The target is CcdB from Betaproteobacteria, the toxin of a bacterial toxin-antitoxin pair.

Target sequence: MAQYDVFANPSASSAAGIPYVVVIQSDLLDALATRLTLPLARLDFAGKVPAKLCPVVTVKGQRLNALAHYASPLPARLLRQPVDNVAEQAGVLVAALDVVLSGV

The binding site takes in the loop and short helix from Ala8 to Ala15, along with a neighbouring surface that includes Tyr20, Phe45, Tyr70 and Arg77. The binder is an antibody Fv.

Starting design: VH: QVQLVQSGAEVKKPGASVKVSCKASGYTPPWLDIHWVRQAPGQGLEWMGRIFPALGNTKYAPRLQDRVTMTRDTSTSTVYMELSSLRSEDTAVYYCARDDFGDGFYWGQGTTVTVSS VL: DVVMTQSPLSLPVTLGQPASISCKSSQSLVNDNGQIFLNWFQQRPGQSPRRLIYEGSKRSSGVPDRFSGSGSGTDFTLKISRVEAEDVGVYYCMQVLYSPFTFGQGTRLEIK

In silico complex, binder last:
């Protein structure tokens, strides 16, 4: 498991609207039992969202909104088989987290 | 372990409204959905709709969309289902349910709503 | 709406024998990632439903390994390898891919 690894949403019933989560927690914190993640929502499910707070990332060719203000810890045991890694898109995710912390 | 506790039984007349509450303990991420499902006496399960408490957005079954409203109070970890213009065929047990990751899909204890003239 | 069709609707079984329940959907329940959006629930008499299987084949926590789910696309099966008295109840499949989410009609399992 690495930072910016993308996993299928472990909740099957919500996965239709929120197909993935992305790990934003540093690899230096890998001894912890949880990982901080962002939900990745379908564009048509998320609706109108603030662009800087909820940037678009691409996972397996699908464009999704990362909902940075819903950063949530998940048990590491649920995050076993990553389906993608979006480290090359980390800049928009870090900028979104900066909006969470600063408002701008 | 998530537990869902629903409000008590209701008896209503046709044309009235009912509002059922569902309170969660052991909460997981707020972007997970809560479903409402009903079961008429001796019948199968009918999905009524869902709410995503974090976003407040809802999706309703088309047969009910003009009569059902789902809301939430994030400060108390509670969701509500209100069904208006009640008819005798709305007599059922009403369940709330939540997907708690791969560990379960938890149902409330059910709320019996009886609509009688 | 996605129509979910269960068979049989009534399933009398002798204790210790296997049981099998079919669920067919009018549309594929598999997404582009190969995820399966099919759940199985058990409702014992007088109780709330309980999830047995999610994603077509994965057992929920606390569900005995005599329960198994299989299938993909539009055809799904719930199997009980050895029926016990506590398995009496109604079994429902549910699809969670297309709104409105829909259930099968239910299969009543009874001990002969």
């Amino acid at each position: 498991m690495a930072q910016y690894d993308v996993f299928a949403n472990p909740s099957a019933s919500s996965a239709a609207g929120i197909p993935y989560v992305v790990v934003i927690q540093s690899d230096l914190l890998d001894a912890l039992a949880t990982r901080l993640t962002l939900p990745l929502a379908r564009l048509d499910f998320a609706g109108k969202v603030p662009a800087k707070l909820c940037p678009v990332v691409t996972v397996k060719g699908q464009r999704l909104n990362a909902l940075a203000h819903y950063a949530s810890p998940l048990p590491a045991r649920l995050l076993r088989q990553p389906v993608d890694n979006v480290a090359e898109q980390a800049g928009v995710l870090v900028a979104a987290l900066d909006v969470v912390l600063s408002g701008v | 372990q998530v537990q869902l506790v629903q409000s008590g039984a209701e008896v209503k007349k046709p044309g009235a409204s009912v509002k059922v509450s569902c309170k969660a303990s052991g909460y997981t991420p707020p972007w997970l959905d809560i479903h409402w499902v009903r079961q008429a006496p001796g019948q199968g399960l009918e999905w009524m709709g869902r709410i995503f408490p974090a976003l407040g957005n809802t999706k309703y079954a088309p047969r009910l969309q003009d009569r059902v409203t789902m809301t939430r109070d994030t400060s108390t970890s509670t969701v509500y289902m209100e069904l208006s213009s009640l008819r005798s065929e709305d007599t059922a047990v009403y369940y709330c349910a939540r997907d708690d990751f791969g560990d379960g899909f938890y149902w409330g204890q059910g709320t019996t709503v009886t609509v009688s003239s | 709406d996605v129509v979910m069709t269960q068979s049989p609707l009534s399933l009398p079984v002798t204790l210790g024998q296997p049981a099998s329940i079919s669920c067919k959907s009018s549309q594929s329940l598999v997404n582009d990632n190969g995820q399966i959006f099919l759940n199985w629930f058990q409702q014992r008499p007088g109780q709330s439903p309980r999830r047995l299987i999610y994603e077509g084949s994965k057992r929920s926590s606390g569900v005995p390994d005599r329960f198994s789910g299989s299938g993909s696309g539009t055809d799904f099966t719930l199997k009980i390898s050895r029926v016990e008295a506590e398995d009496v109840g109604v079994y429902y499949c549910m699809q969670v891919l297309y709104s409105p989410f829909t259930f099968g009609q239910g299969t009543r399992l009874e001990i002969k």

Binder residues are labelled HC (heavy chain) or LC (light chain), and unlabelled residues belong to the target. Numbering runs sequentially along each chain, following no antibody scheme. All structures and outcomes here are computed, not measured. Each round alters the best design so far, the incumbent, and is compared with it.

## Round 1

Q: Is HC D99I predicted to be affinity-enhancing, affinity-reducing or affinity-neutral?

A: Affinity-reducing, by a wide predicted margin. HC Asp99, in CDR-H3, hydrogen bonds to Ser11 and Ser13 and to the backbone of Ala12 and Ser13. With isoleucine there, the complex cannot be modelled reliably. A hydrocarbon side chain accepts no hydrogen bonds, so it probably leaves this polar patch unsatisfied. The starting design remains the incumbent.

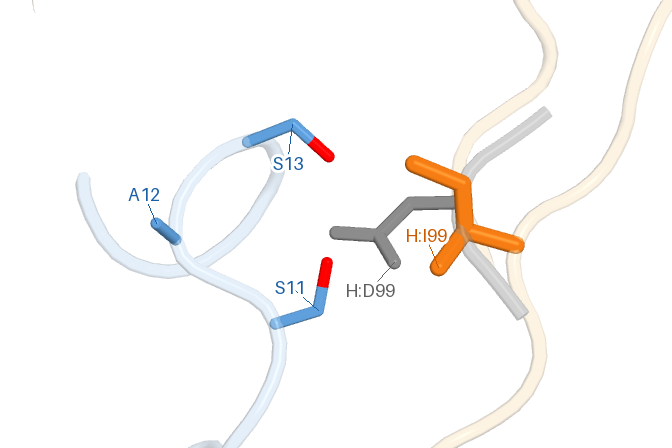
HC D99I, with the old side chain in grey, the new one in orange and target residues Ser11, Ala12 and Ser13 in blue. These views use one predicted model apiece and draw its polar contacts as dashes; the text follows the consensus of the predictions, so the two can differ.

## Round 2

Q: Does the LC E55D variant retain less predicted affinity than the incumbent?

A: No, it is predicted to retain about the same. This CDR-L2 position only grazes Ala12 with either residue, which may be why a shorter side chain of the same charge matters little. Elsewhere, HC Asn57 gains contact with Phe45 and HC Asp99 loses its bond to the Ala12 backbone. The change is not kept.

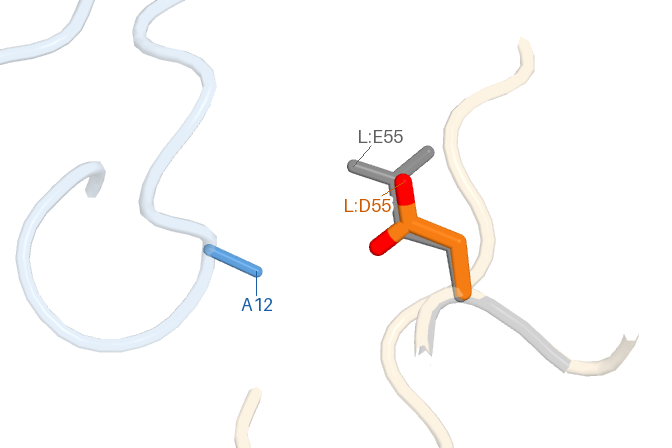
LC E55D beside target Ala12, with the old binder laid onto the new pose.

## Round 3

Q: Can you tell me whether HC L32Q + LC F101L damages the interface?

A: Yes, predicted binding suffers badly. HC Leu32, in CDR-H1, lightly brushes Ser11 and Ser14, as LC Phe101, in CDR-L3, does Ser13. The variant has no dependable placement on the target. Such faint contacts do not explain the loss. These residues may support the binding loops, but neither change can be blamed alone, and both are dropped.

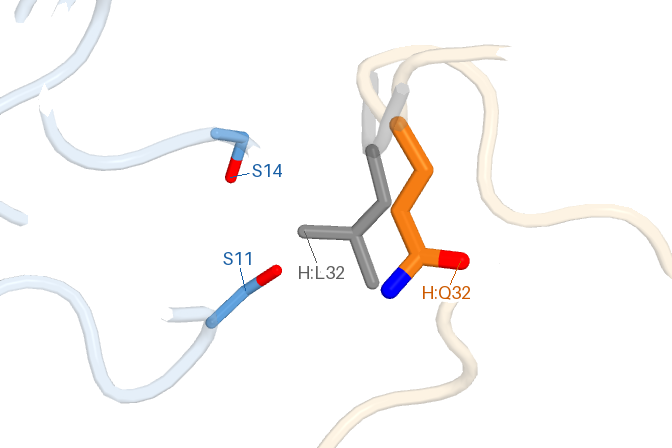
HC L32Q near target Ser11 and Ser14.

## Round 4

Q: Tighter or looser binding after HC D33Y?

A: Much looser, by prediction. HC Asp33, in CDR-H1, hydrogen bonds to Ser13, whereas the tyrosine variant yields no trustworthy complex. A large aromatic ring plausibly crowds a spot that suits a short polar side chain. The incumbent stands.

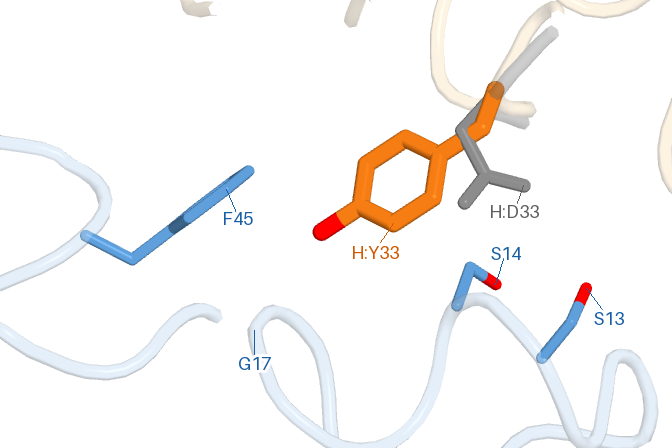
HC D33Y with target Ser13, Ser14, Gly17 and Phe45.

## Round 5

Q: My colleague expects the HC W31D variant to bind more poorly than the incumbent. Do the predictions agree?

A: Yes, it is predicted to bind far more poorly. HC Trp31, in CDR-H1, lies against Asn9, Ile18, Val21, Pro39 and Tyr70 and hydrogen bonds to Ser72. The variant's binding mode is uncertain. Aspartate likely leaves this largely hydrophobic surface uncovered while bringing a charge close to it. Tryptophan stays.

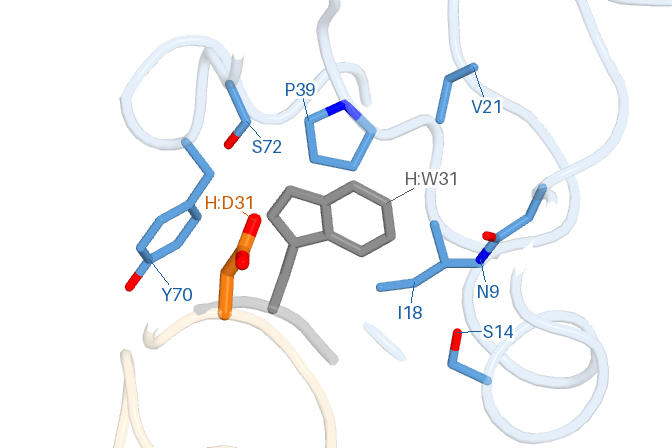
HC W31D, laid onto the earlier design's pose, among target Asn9, Ile18, Val21, Pro39, Tyr70 and Ser72.

## Round 6

Q: How would you categorise HC D99N + HC G102W: predicted to enhance affinity, reduce it or leave it alone?

A: It is predicted to reduce affinity sharply. In the incumbent's CDR-H3, HC Asp99 holds the stretch from Ser11 to Ser13, and HC Gly102 makes a backbone-to-backbone hydrogen bond with Pro10. No reliable complex emerges for the variant. Asparagine removes a charge and tryptophan adds bulk where the backbones meet, so either or both could be responsible. Neither is kept.

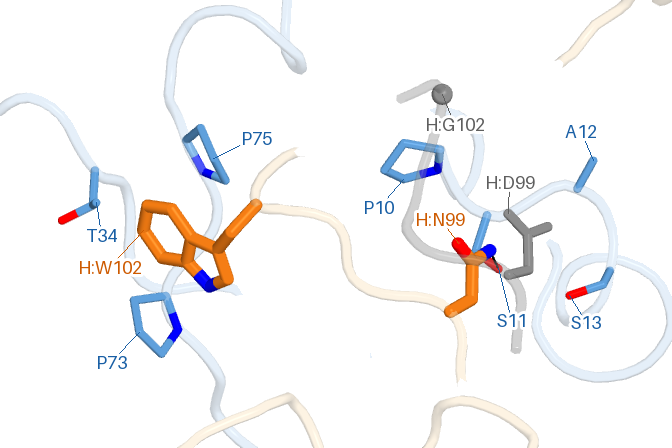
HC D99N + HC G102W with target Pro10 to Ser13, Thr34, Pro73 and Pro75.

## Round 7

Q: Is the HC D99Y variant expected to hold less affinity than the incumbent?

A: Yes, its computed affinity is lower. The hydrogen bond network of HC Asp99 again gives way to an uncertain placement. Tyrosine has a hydroxyl, but that seems a poor substitute for a compact carboxylate facing serines and backbone amides. Aspartate stays.

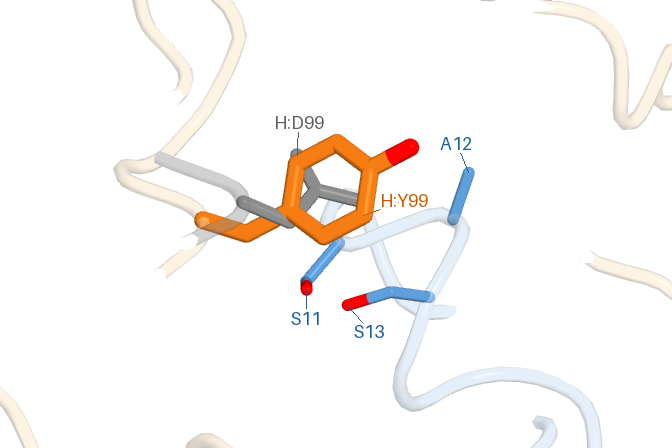
HC D99Y facing target Ser11, Ala12 and Ser13.

## Round 8

Q: Could you say whether HC G102T harms the interface?

A: Yes, binding is predicted to suffer. HC Gly102 bonds to Pro10 through its backbone, which threonine could do in principle, yet the variant cannot be placed with confidence. As tryptophan also featured in a losing variant, the loop may need glycine's small size or flexibility here. The starting design is still the incumbent.

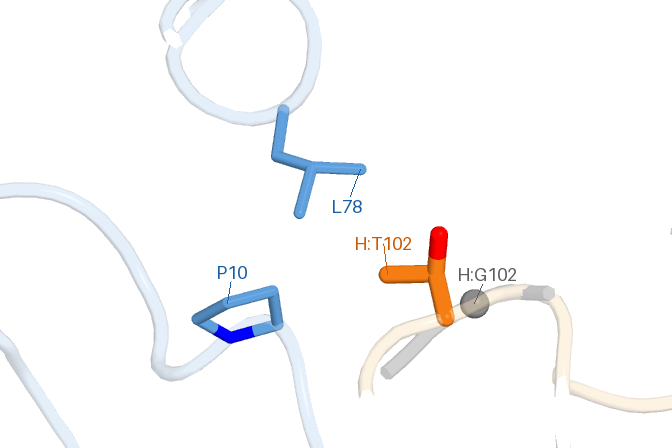
HC G102T near target Pro10 and Leu78.

## Round 9

Q: After HC L55F, is modelled binding tighter or looser?

A: Far tighter in the model. HC Leu55, in CDR-H2, rests against Tyr70, while phenylalanine also reaches Ile18, Phe45 and Leu67. The larger ring appears to fill a hydrophobic patch that leucine only partly covers.

Elsewhere, HC His35 gains a hydrogen bond to Ser13, LC Val96 meets Ala12 and LC Phe101 meets Ser13, although HC Asp99 loses its bond to the Ala12 backbone. This variant becomes the incumbent.

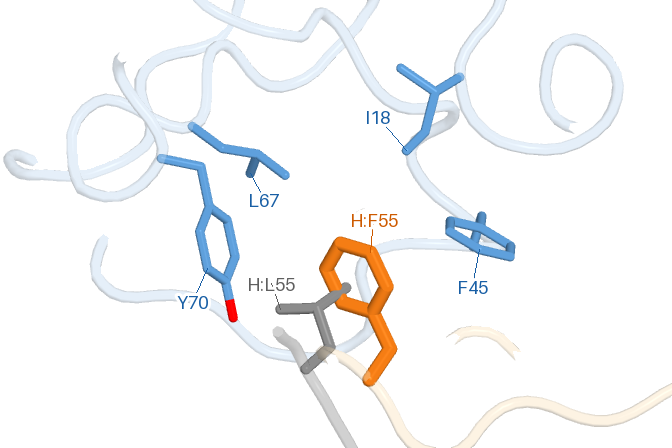
HC L55F among target Ile18, Phe45, Leu67 and Tyr70.

## Round 10

Q: Is it true, as my colleague thinks, that LC N33D should bind more poorly than the incumbent?

A: No, it is predicted to bind more strongly. LC Asn33, in CDR-L1, hydrogen bonds to Tyr20 and Lys60. Aspartate keeps the bond to Tyr20, settles against Tyr20 and Val83, and forms a salt bridge with Lys60. The likely benefit is a negative charge opposite the lysine, with almost no alteration in shape. The change is carried forward with HC L55F.

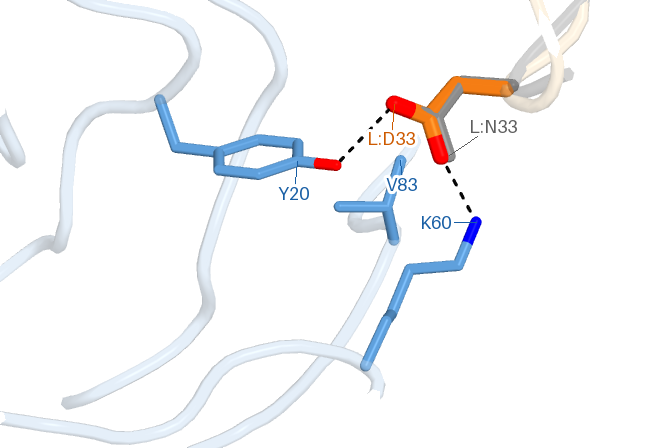
LC N33D with target Tyr20, Lys60 and Val83.

## Round 11

Q: Which prediction fits LC Q35S: affinity-enhancing, affinity-reducing or affinity-neutral?

A: The prediction is strongly affinity-reducing. LC Gln35, in CDR-L1, hydrogen bonds to the Asn9 backbone, whereas serine makes no consistent contact. Nearby LC Asp33 also loses its bond and packing with Tyr20 and its salt bridge to Lys60, while HC Asp33 gains contact with Ser13. Glutamine's reach may help hold the whole loop in place, and it is retained.

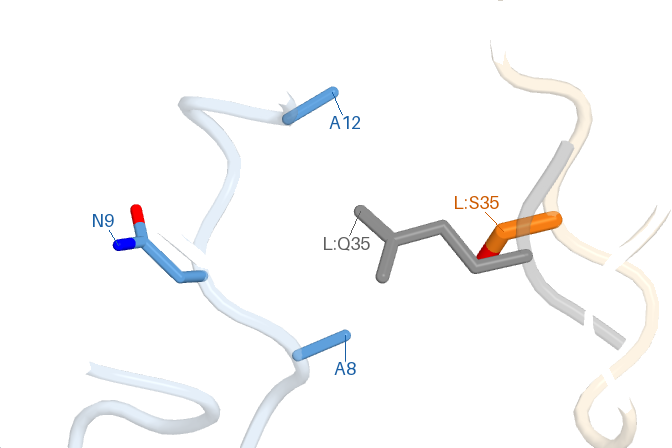
LC Q35S beside target Ala8, Asn9 and Ala12.

## Round 12

Q: Does HC F52E + HC F101N leave less predicted affinity than the incumbent has?

A: Yes, predicted affinity is far lower. HC Phe52, in CDR-H2, sits against Ser14 and Phe45, and HC Phe101, in CDR-H3, against Pro10, Ser11, Leu74 and Leu78. The variant gives no convincing bound structure. Charged or polar groups may suit these partly hydrophobic surfaces poorly, though the two effects cannot be separated. The pair is dropped.

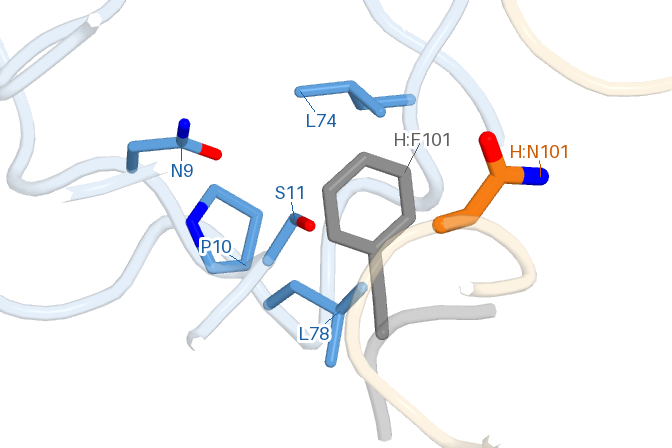
HC F101N with target Asn9, Pro10, Ser11, Leu74 and Leu78.

## Round 13

Q: Would you expect HC L32V to damage the interface?

A: Yes, computed binding falls steeply. HC Leu32 skims Ser11 and Ser14, and valine skims only Ser11. HC Arg50 loses a hydrogen bond to the Ser13 backbone, while the HC Ala54 backbone gains one to Tyr70. These shifts do not readily explain so large a drop; perhaps leucine shapes CDR-H1 from within. The incumbent is unchanged.

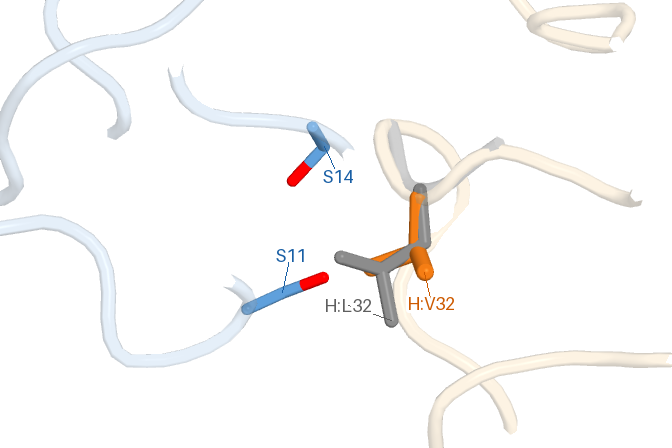
HC L32V near target Ser11 and Ser14.

## Round 14

Q: Tighter or looser with HC F52N + HC F101M?

A: Tighter, according to the prediction. HC Asn52 keeps the old ring's contact with Phe45 but not with Ser14. HC Met101 covers Pro10, Ser11, Leu74 and Leu78, just as phenylalanine does. HC Trp31 gains packing with Ser72 and HC His35 with Ser13, and the HC Asp33 backbone bonds to Ser14. In exchange, HC Asp33 and HC Arg50 lose their bonds to Ser13, and HC Phe55 leaves Ile18.

Unlike the pair in round 12, this one keeps HC position 101 hydrophobic and HC position 52 uncharged, which may account for the difference. Neither change can take the credit alone, and both join the incumbent.

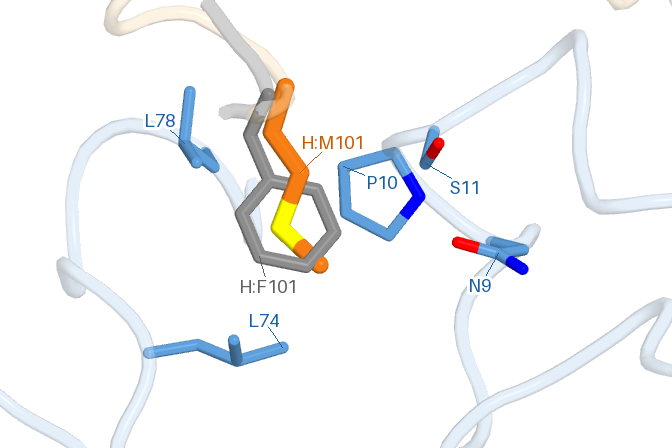
HC F101M with target Asn9, Pro10, Ser11, Leu74 and Leu78.

## Round 15

Q: My colleague suspects that HC P30Y + LC D33Y would bind more poorly than the incumbent. What is your opinion?

A: The prediction sides with your colleague, by a large margin. HC position 30, in CDR-H1, contacts Tyr70 as either proline or tyrosine. LC Tyr33 lies against Ala8, Tyr20 and Val83 but lacks aspartate's hydrogen bond to Tyr20 and salt bridge to Lys60. HC Trp31 loses packing with Ser72, while HC Asp99 trades its backbone bond to Ser11 for a side-chain one and releases Ala12. The missing polar contacts in CDR-L1 are a plausible cause, but losing proline's rigidity could matter too. Neither change is kept.

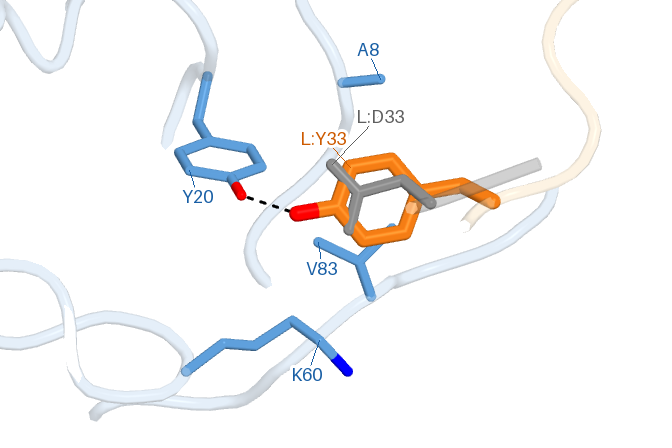
LC D33Y with target Ala8, Tyr20, Lys60 and Val83.

## The final design

The best design overall comes from round 14 and carries HC F52N + HC L55F + HC F101M + LC N33D. Its interface is modelled with confidence, and its predicted binding is far better than that of the starting design.

Final design: VH: QVQLVQSGAEVKKPGASVKVSCKASGYTPPWLDIHWVRQAPGQGLEWMGRINPAFGNTKYAPRLQDRVTMTRDTSTSTVYMELSSLRSEDTAVYYCARDDMGDGFYWGQGTTVTVSS VL: DVVMTQSPLSLPVTLGQPASISCKSSQSLVNDDGQIFLNWFQQRPGQSPRRLIYEGSKRSSGVPDRFSGSGSGTDFTLKISRVEAEDVGVYYCMQVLYSPFTFGQGTRLEIK

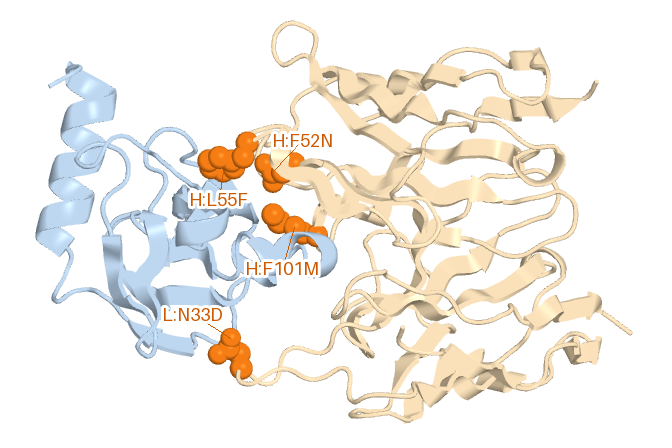
The whole final complex, with the target in pale blue, the binder in pale orange and the side chains that differ from the start as orange spheres.

## What CcdB wants from a binder

The predictions favour large aromatic side chains on the hydrophobic surface around Tyr70: tryptophan at HC 31, reaching Ile18, Val21 and Pro39, and phenylalanine at HC 55, reaching Phe45 and Leu67. They also favour a hydrophobic residue at HC 101 against Leu74 and Leu78, with methionine doing well alongside asparagine at HC 52.

At the polar patches, they favour aspartate at HC 99 facing Ser11 to Ser13, aspartate at LC 33 facing Tyr20 and Lys60, and glutamine at LC 35 reaching the Asn9 backbone. HC Asp103 pairs with Arg77, although no round tests it.

They argue against bulky replacements at HC 33, HC 99 and HC 102, and against putting acids on the hydrophobic patches. They also favour keeping HC Leu32, which shows that a residue with little target contact is not necessarily free to change.